Researcher: The target is a BolA family transcriptional regulator from Pseudomonadota, possibly one domain of it.
Target sequence: MNIAQFLKDKFPDAEISADGADCSTRLLIVSSHFEGLPTLARHRLVMSSLKEQFQSGEVHALSLETKTPSEIS
Starting antibody Fv: VH: EVQLLESGGGLVQPGGSLRLSCAASGFTFSSFHMAWVRQAPGKGLEWVSRIFLFIDITHYADSVKGRFTISRDNSKNTLYLQMNSLRAEDTAVYYCAGYEMRRIGRRVQYGERGYQHWGQGTLVTVSS VL: DIQMTQSPSSLSASVGDRVTITCRASQSISSYLAWYQQKPGKAPKLLIYKASTLQTGVPSRFSGSGSGTEFSLTISGLQPDDFATYYCQQRLSSPWTFGQGTKVEIK

Predicted starting complex, target first:
């Protein structure tokens, strides 16, 4: 599946960079939804959106980096 | 130091129930992938169930689906295995096992690794 | 389900020998394979993950290789401490099956 496109539907304001193969994906997600959240809380938001995909095995691993727009420099 | 300690094993009749616990210390429990692996006497290792991180995605071996339930309580740093409708073939040492997600700078890897940490196991005997 | 078949089931070797244990998957698992060592009465210990990455604290005489469906664990310069049973496990998808084990006995 295209994880970046799936997540774009869940986080329309996000800028999503993705690469990887073999059901494993490297993601960088930039979204204002992460403001005020520590790293694991941000990642809970993203991974909860993928719960069904982790359950089915369509996504079996994920490398995730998250930023707010103000953290981009 | 990461430590895992299983408890709750014992002798039970077929059709009975047991609840296994695995007490964890020395780490942030919610950052671990946790699993149960069993070993029947004189036999090899058999994966039983796992729970994936803080989002509680669960998987089960076909031999235990519908009878066993994995869960965790992050406030108590404890992993559980509820075993119902027990059968003689469920007789085994049950190990709690897990591995930690890897952090590299701002990036976190939620990837599959091998089980880095194991408890000593708890024996479940189902006599028919 | 992905079946994992180890060979041999057992072997005997002398201290200092080079031994190789193989593990075959019934379908490709890329490099998502782990190797464990288990001594009698003890919990398993992770040796290698992702087919060839040595776990921290594991002696360098252990090495892993392979991808796809064929994998090997090699012990170069067998030591008395290496007397144990060895298991492979595929880590690609549920159910995360183990091989049946290979018992290594020291002569």
């Amino acid at each position: 599946m295209n994880i970046a496109q799936f997540l774009k539907d869940k986080f329309p304001d996000a800028e999503i960079s993705a690469d990887g193969a073999d059901c494993s994906t490297r993601l960088l997600i930039v979204s204002s939804h992460f403001e005020g959240l520590p790293t694991l809380a941000r990642h809970r938001l993203v991974m909860s959106s993928l719960k069904e995909q982790f359950q089915s095995g369509e996504v079996h691993a994920l490398s995730l980096e998250t930023k707010t727009p103000s953290e981009i420099s | 130091e990461v430590q895992l300690l299983e408890s709750g094993g014992g002798l039970v009749q077929p059709g009975g129930s047991l609840r296994l616990s695995c007490a964890a210390s020395g780490f942030t429990f919610s950052s671990f992938h946790m699993a149960w692996v069993r070993q029947a006497p004189g036999k090899g290792l058999e994966w039983v169930s796992r729970i994936f991180l803080f989002i509680d995605i669960t998987h089960y071996a076909d031999s235990v689906k519908g009878r066993f339930t994995i869960s965790r309580d992050n406030s108590k740093n404890t992993l559980y295995l509820q075993m119902n409708s027990l059968r003689a073939e469920d007789t085994a040492v049950y190990y709690c096992a897990g591995y930690e997600m890897r952090r590299i700078g701002r990036r976190v890897q939620y990837g599959e690794r091998g089980y880095q940490h194991w408890g000593q196991g708890t024996l479940v005997t189902v006599s028919s | 389900d992905i079946q994992m078949t180890q060979s041999p089931s057992s072997l005997s070797a002398s201290v200092g020998d080079r031994v190789t244990i193989t593990c075959r998957a019934s379908q490709s698992i890329s490099s998502y394979l782990a190797w464990y060592q288990q001594k009698p009465g003890k919990a398993p210990k992770l040796l290698i993950y992702k087919a060839s990455t040595l776990q921290t604290g594991v002696p360098s005489r252990f090495s892993g290789s392979g991808s796809g469906t064929e994998f090997s664990l090699t012990i170069s310069g067998l030591q008395p401490d290496d007397f144990a049973t060895y298991y492979c496990q595929q880590r690609l998808s549920s159910p995360w099956t183990f091989g049946q084990g290979t018992k290594v006995e020291i002569k």
Residues are numbered sequentially along each chain. Structures and outcomes here are all computed; nobody has measured binding, so every effect described is a prediction. The first variant is VH I57H, in CDR-H2. What does histidine do there?

Modeller: I57H is predicted to be strongly damaging. In the parent sequence, VH I57 lies against K51, F54 and Q55 on a target helix. With histidine, the model finds no placement it can trust, so there are no new contacts to read. A likely reason is polarity: histidine is a poorer match than isoleucine for a partly greasy contact.

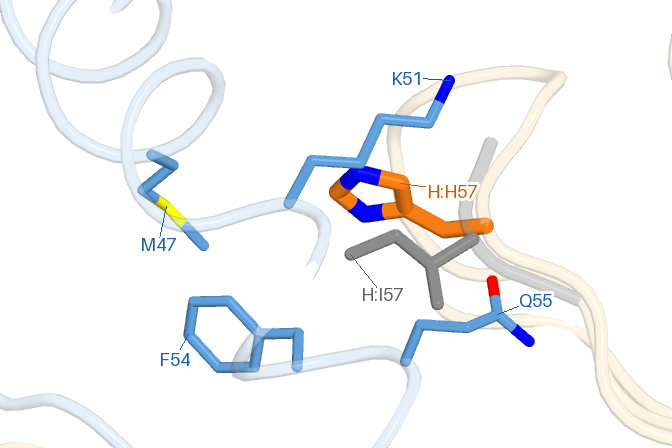
VH I57H laid onto the parent's pose, with the old side chain gray, the new one orange and target residues M47, K51, F54 and Q55 blue. Only one of the repeated predictions is pictured each time, with dashes for its possible hydrogen bonds; some don't hold up in repeat predictions, and the text doesn't count them.

Researcher: Next is VH Y110S, in CDR-H3. What does Y110 do, and can serine stand in for it?

Modeller: Predicted binding is greatly reduced. VH Y110 hydrogen-bonds to target H43, rests against H43, M47 and L64, and pairs backbone to backbone with L62. The serine variant has no reliable pose. Serine keeps a hydroxyl but loses the ring, so it is probably too small to cover the same surface.

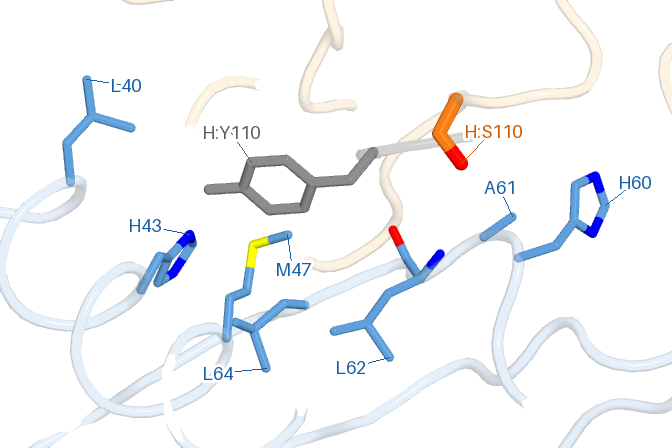
VH Y110S laid onto the parent's pose, near target residues L40, H43, M47, H60, A61, L62 and L64.

Researcher: And Y110W, which keeps an aromatic ring at that position?

Modeller: This change is also predicted to be severely damaging. The parent's tyrosine has the same contacts as before, and tryptophan leaves the model without a dependable arrangement. Tryptophan is bulkier and lacks the hydroxyl, so an aromatic ring alone seems not to be enough here.

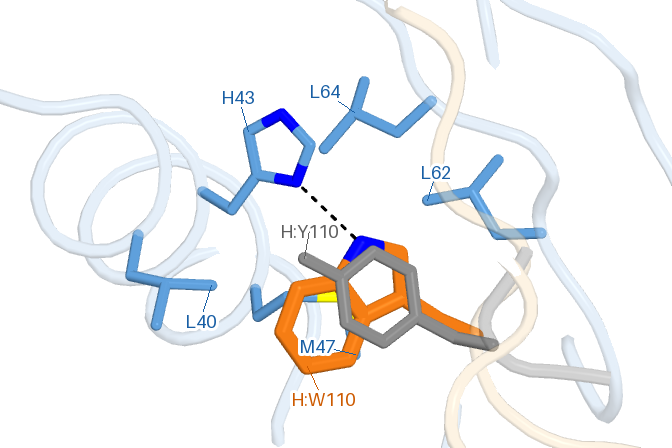
VH Y110W, with target residues L40, H43, M47, L62 and L64.

Researcher: The next variant joins four VH changes, I55M/R106V/Y110I/G111V. I55 is in CDR-H2 and the others are in CDR-H3. How does it fare?

Modeller: It is predicted to bind far more weakly than the parent sequence, again with no pose to rely on. Before the changes, I55 sits on target M47, Y110 makes its contacts with H43, M47, L62 and L64, and R106 and G111 only graze the target. Isoleucine at 110 has neither ring nor hydroxyl, which may contribute, but the four changes cannot be separated.

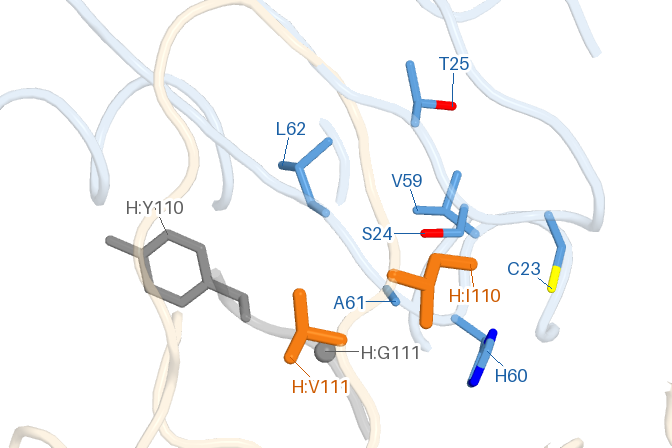
VH Y110I and G111V laid onto the parent's pose, near target residues C23, S24, T25, V59, H60, A61 and L62.

Researcher: Now R103N/V108I/Y110R/E112Q, all in CDR-H3 of VH. Does this set hold the interface?

Modeller: No; the combination is predicted to be highly damaging, and its placement is uncertain throughout. In the parent sequence, R103 touches target L40, V108 lies on H43 and pairs by backbone with L64, and E112 makes only slight contact with H60. Arginine at 110 swaps a neutral ring for a charged chain, a plausible problem, though this variant does not isolate it.

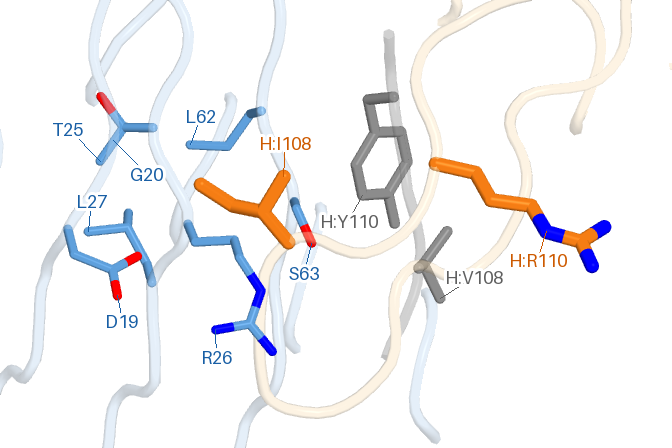
VH Y110R and V108I laid onto the parent's pose, near target residues D19, G20, T25, R26, L27, L62 and S63.

Researcher: The following variant spans both chains: VH I57L/R107Y/G111I with VL Y32K, the last in CDR-L1. What happens?

Modeller: Predicted binding is sharply reduced, and the model commits to no pose. VH R107 has the most to lose: its side chain forms a salt bridge with target E65 and hydrogen bonds to S63 and to the backbone of L27, despite the like charge of nearby R26. Tyrosine cannot replace that salt bridge. VL Y32 also gives up its aromatic contact with target H60, so the blame stays shared.

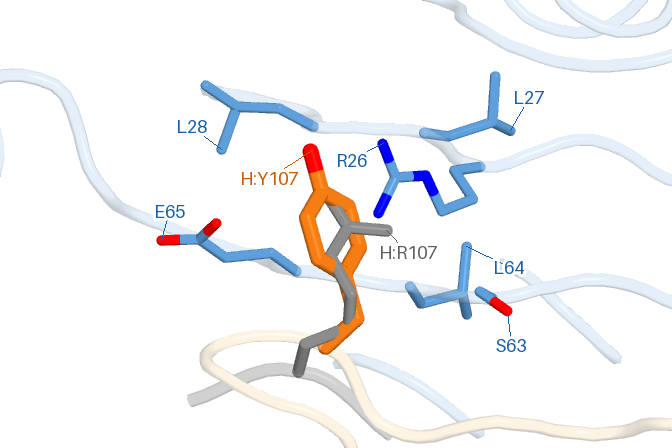
VH R107Y, with target residues R26, L27, L28, S63, L64 and E65.

Researcher: What about VH V108I by itself, in CDR-H3?

Modeller: V108I is predicted to be advantageous, and it is carried forward as the new parent sequence. The listed contacts are the same before and after: residue 108 rests on target H43 and keeps its backbone pairing with L64. Isoleucine is slightly larger and greasier than valine, so it may simply fill the contact with H43 a little better.

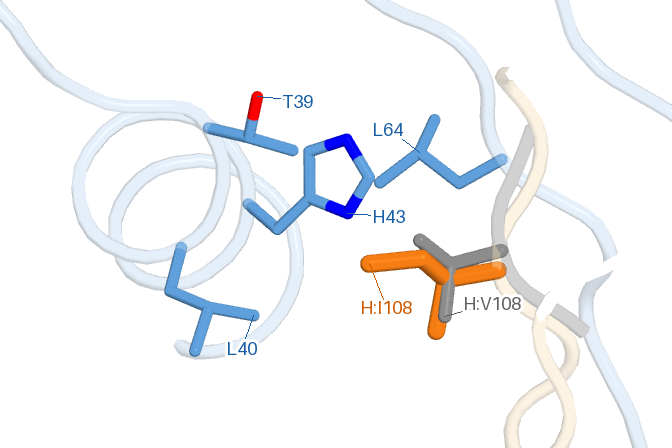
VH V108I, with target residues T39, L40, H43 and L64.

Researcher: On that parent, the next change is VH Q109S, one position along in CDR-H3. Is it tolerated?

Modeller: It is not; Q109S is predicted to bind much more weakly. The contacts do not explain why. Both glutamine and serine only brush target L62 and S63, and VL Y32 even gains a contact with target C23. The size of the loss is clear in the prediction, but its cause is not.

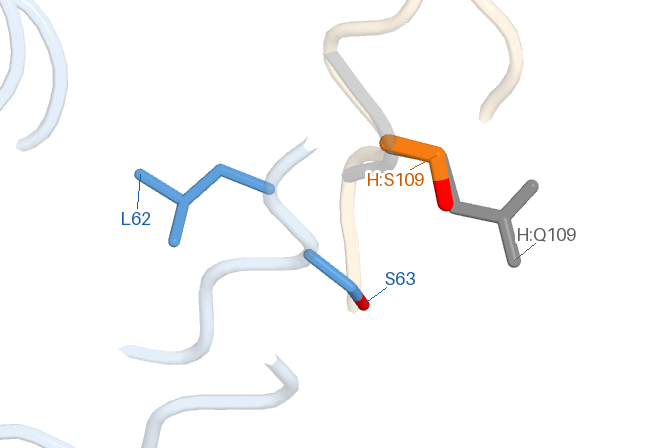
VH Q109S, with target residues L62 and S63.

Researcher: Then VH Y110H/E112F with VL R91Y/S94R, where both light-chain positions are in CDR-L3. What is the result?

Modeller: The set is predicted to be strongly damaging, with no trustworthy pose. In the parent sequence, VH E112 now lies against target H60, VL S94 pairs by backbone with target Q55, and VL R91 has slight contact with H60. Histidine at VH 110 is polar but smaller than tyrosine, so it may cover less of the surface around H43 and M47. Any of the other three changes could also matter.

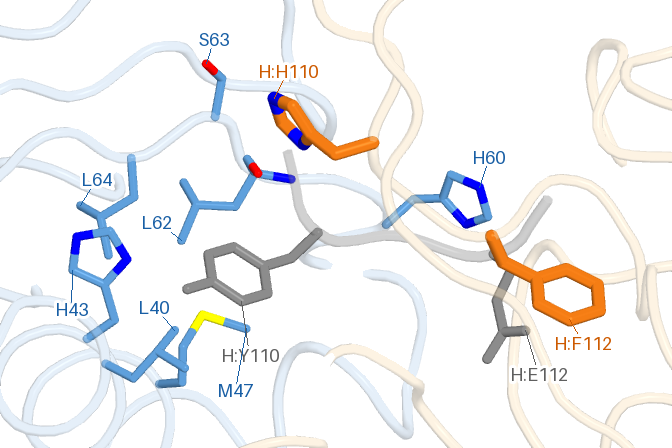
VH Y110H and E112F laid onto the parent's pose, near target residues L40, H43, M47, H60, L62, S63 and L64.

Researcher: How about VH F54Y/D56K/Y110E with VL S94E? F54 and D56 are in CDR-H2.

Modeller: Predicted binding falls steeply, and the interface cannot be placed with confidence. In the parent sequence, VH F54 covers target L40, H43, R44 and M47, while VH D56 forms a salt bridge with R44. Lysine at 56 reverses that charge and would probably repel R44. Even so, the loss belongs to the whole set, which also disturbs Y110 and VL S94.

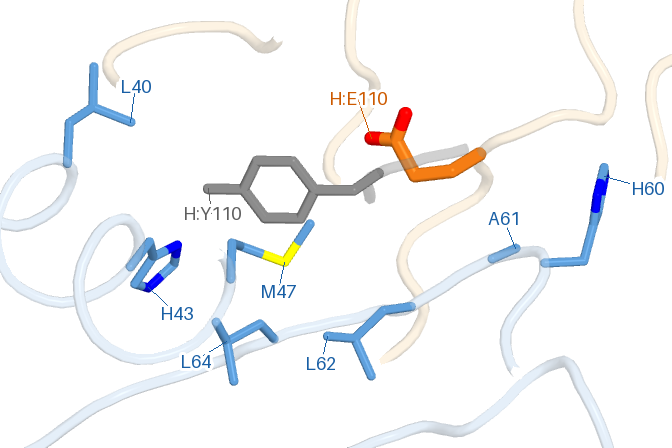
VH Y110E laid onto the parent's pose, near target residues L40, H43, M47, H60, A61, L62 and L64.

Researcher: Next come VH F54I/D56E/R106Y and VL L92N, so CDR-H2, CDR-H3 and CDR-L3 all change. Where does that land?

Modeller: This variant is predicted to bind more weakly, though the loss is less severe than in the previous one. I54 keeps only target R44 of the four residues F54 covers, and E56 has no steady contact. Y106 grazes H43, L64 and E65, and N92 keeps its backbone hydrogen bond to H60 but not the packing. VH I55 and I57 gain contacts with M47, S48 and Q55. The smaller side chain at 54 may cost more than these gains return, but the changes are not separated.

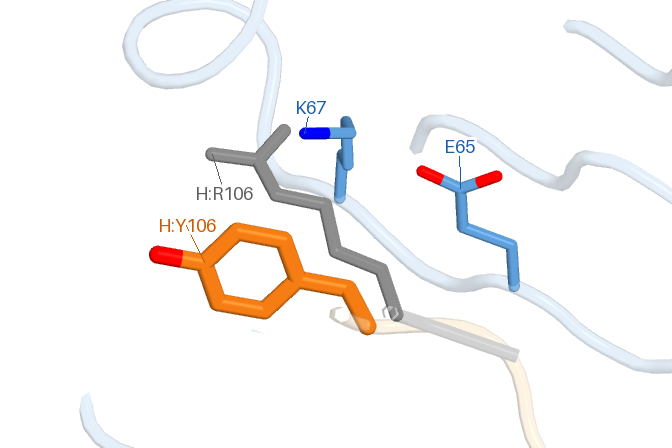
VH R106Y, with target residues E65 and K67.

Researcher: R106 carries the same charge as the target's K67 nearby. Does VH R106G, made alone, relieve that?

Modeller: The change is predicted to be damaging, to a plain rather than extreme degree. Glycine removes the like charge and only skims target L64 and E65, while VH R107 gains a contact with S63. On paper that looks harmless, so the contacts leave the loss unexplained. Proximity to K67 is evidently not reason enough to remove this arginine.

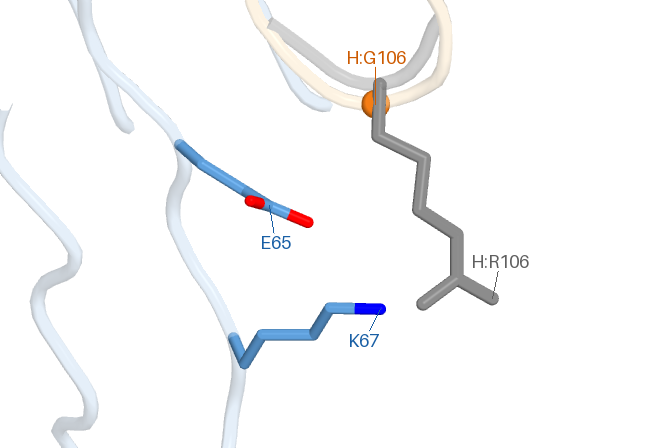
VH R106G, with target residues E65 and K67.

Researcher: In the light chain, what does L92K do on its own, in CDR-L3?

Modeller: L92K is predicted to be tolerated: binding is about unchanged, so the parent sequence stays as it was. L92 packs against target H60 and makes a backbone hydrogen bond to it. In this pose, K92 has only slight contact with G57 and H60. The position seems forgiving, perhaps because its contact is small.

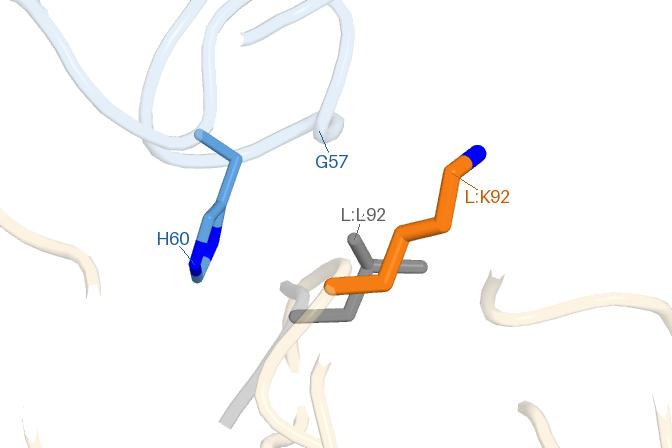
VL L92K, with target residues G57 and H60.

Researcher: Now VH R50T/I57T/G111D with VL Y32F. Do these four work together?

Modeller: They do not; the variant is predicted to be severely damaging and yields no dependable pose. In the parent sequence, VH I57 lies on target M47, S48 and K51, VL Y32 rests on H60, and VH R50 and G111 are marginal. Threonine at 57 is smaller and more polar than isoleucine, which may weaken the contact with the helix. The other three changes remain possible causes.

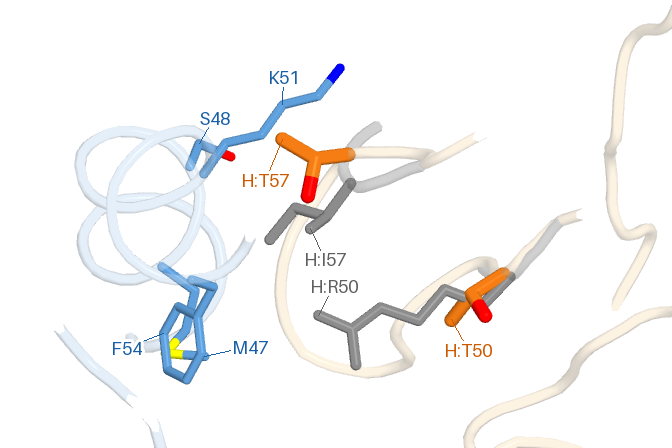
VH I57T and R50T laid onto the parent's pose, near target residues M47, S48, K51 and F54.

Researcher: And VH F52W/F54L/I57V with VL L92K, three changes in CDR-H2 and one in CDR-L3?

Modeller: Together they are predicted to be advantageous, and this variant becomes the parent sequence. W52 keeps target F54 but drops M47. L54 holds L40, H43 and M47 and adds a backbone hydrogen bond to R44. V57 reaches K51, F54 and Q55, and K92 here keeps both its packing and its backbone hydrogen bond to H60. VH I55 gains M47 and F54, and E112 gains A61. The three CDR-H2 replacements all stay nonpolar or largely so, which probably suits this helix, but no single one earns the credit.

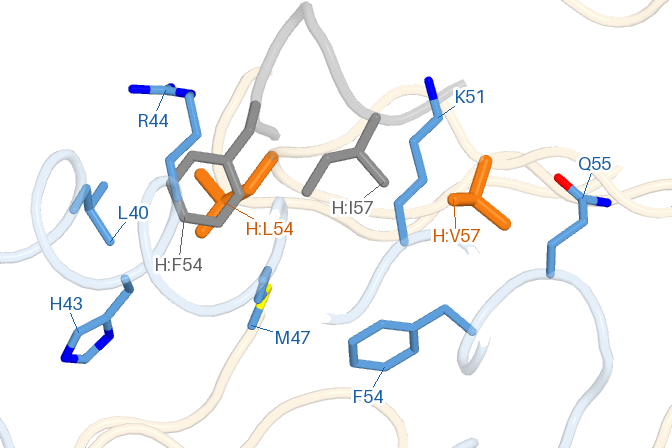
VH F54L and I57V, with target residues L40, H43, R44, M47, K51, F54 and Q55.

Researcher: Which sequence is the overall best, and how does it compare with the start?

Modeller: It is this last variant, which also carries V108I. It is predicted to bind much more tightly than the starting Fv, and its modelled interface is held with moderate confidence.
Final antibody Fv: VH: EVQLLESGGGLVQPGGSLRLSCAASGFTFSSFHMAWVRQAPGKGLEWVSRIWLLIDVTHYADSVKGRFTISRDNSKNTLYLQMNSLRAEDTAVYYCAGYEMRRIGRRIQYGERGYQHWGQGTLVTVSS VL: DIQMTQSPSSLSASVGDRVTITCRASQSISSYLAWYQQKPGKAPKLLIYKASTLQTGVPSRFSGSGSGTEFSLTISGLQPDDFATYYCQQRKSSPWTFGQGTKVEIK

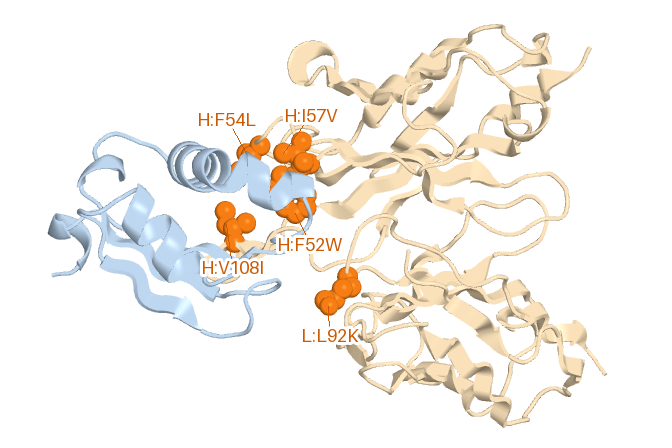
The whole final complex, with the target pale blue, the binder pale orange and the side chains that differ from the start shown as orange spheres.

Researcher: What does this target want from a binder?

Modeller: The predictions favor tyrosine at VH 110, against target H43, M47 and L64. Serine and tryptophan each fail there alone, and isoleucine, arginine, histidine and glutamate fail in combinations.

In CDR-H2, they favor nonpolar side chains facing the target helix from L40 to Q55. At 57, isoleucine and valine appear in the better designs and histidine fails alone; threonine and leucine fail only within sets. At 54, phenylalanine and leucine both serve, and tryptophan at 52 is accepted as part of a winning set.

In CDR-H3, isoleucine is favored over valine at 108. Arginine at 107 suits target E65, though its replacement is never tested alone. Q109 and R106 are best kept, for reasons the contacts do not show.

The light chain looks secondary: position 92 accepts leucine or lysine beside H60, and Y32 has been replaced only in failing sets. What to avoid, on these predictions, is polar substitution at VH 57, any replacement of Y110 tried so far and, more tentatively, a positive charge at VH 56 near target R44.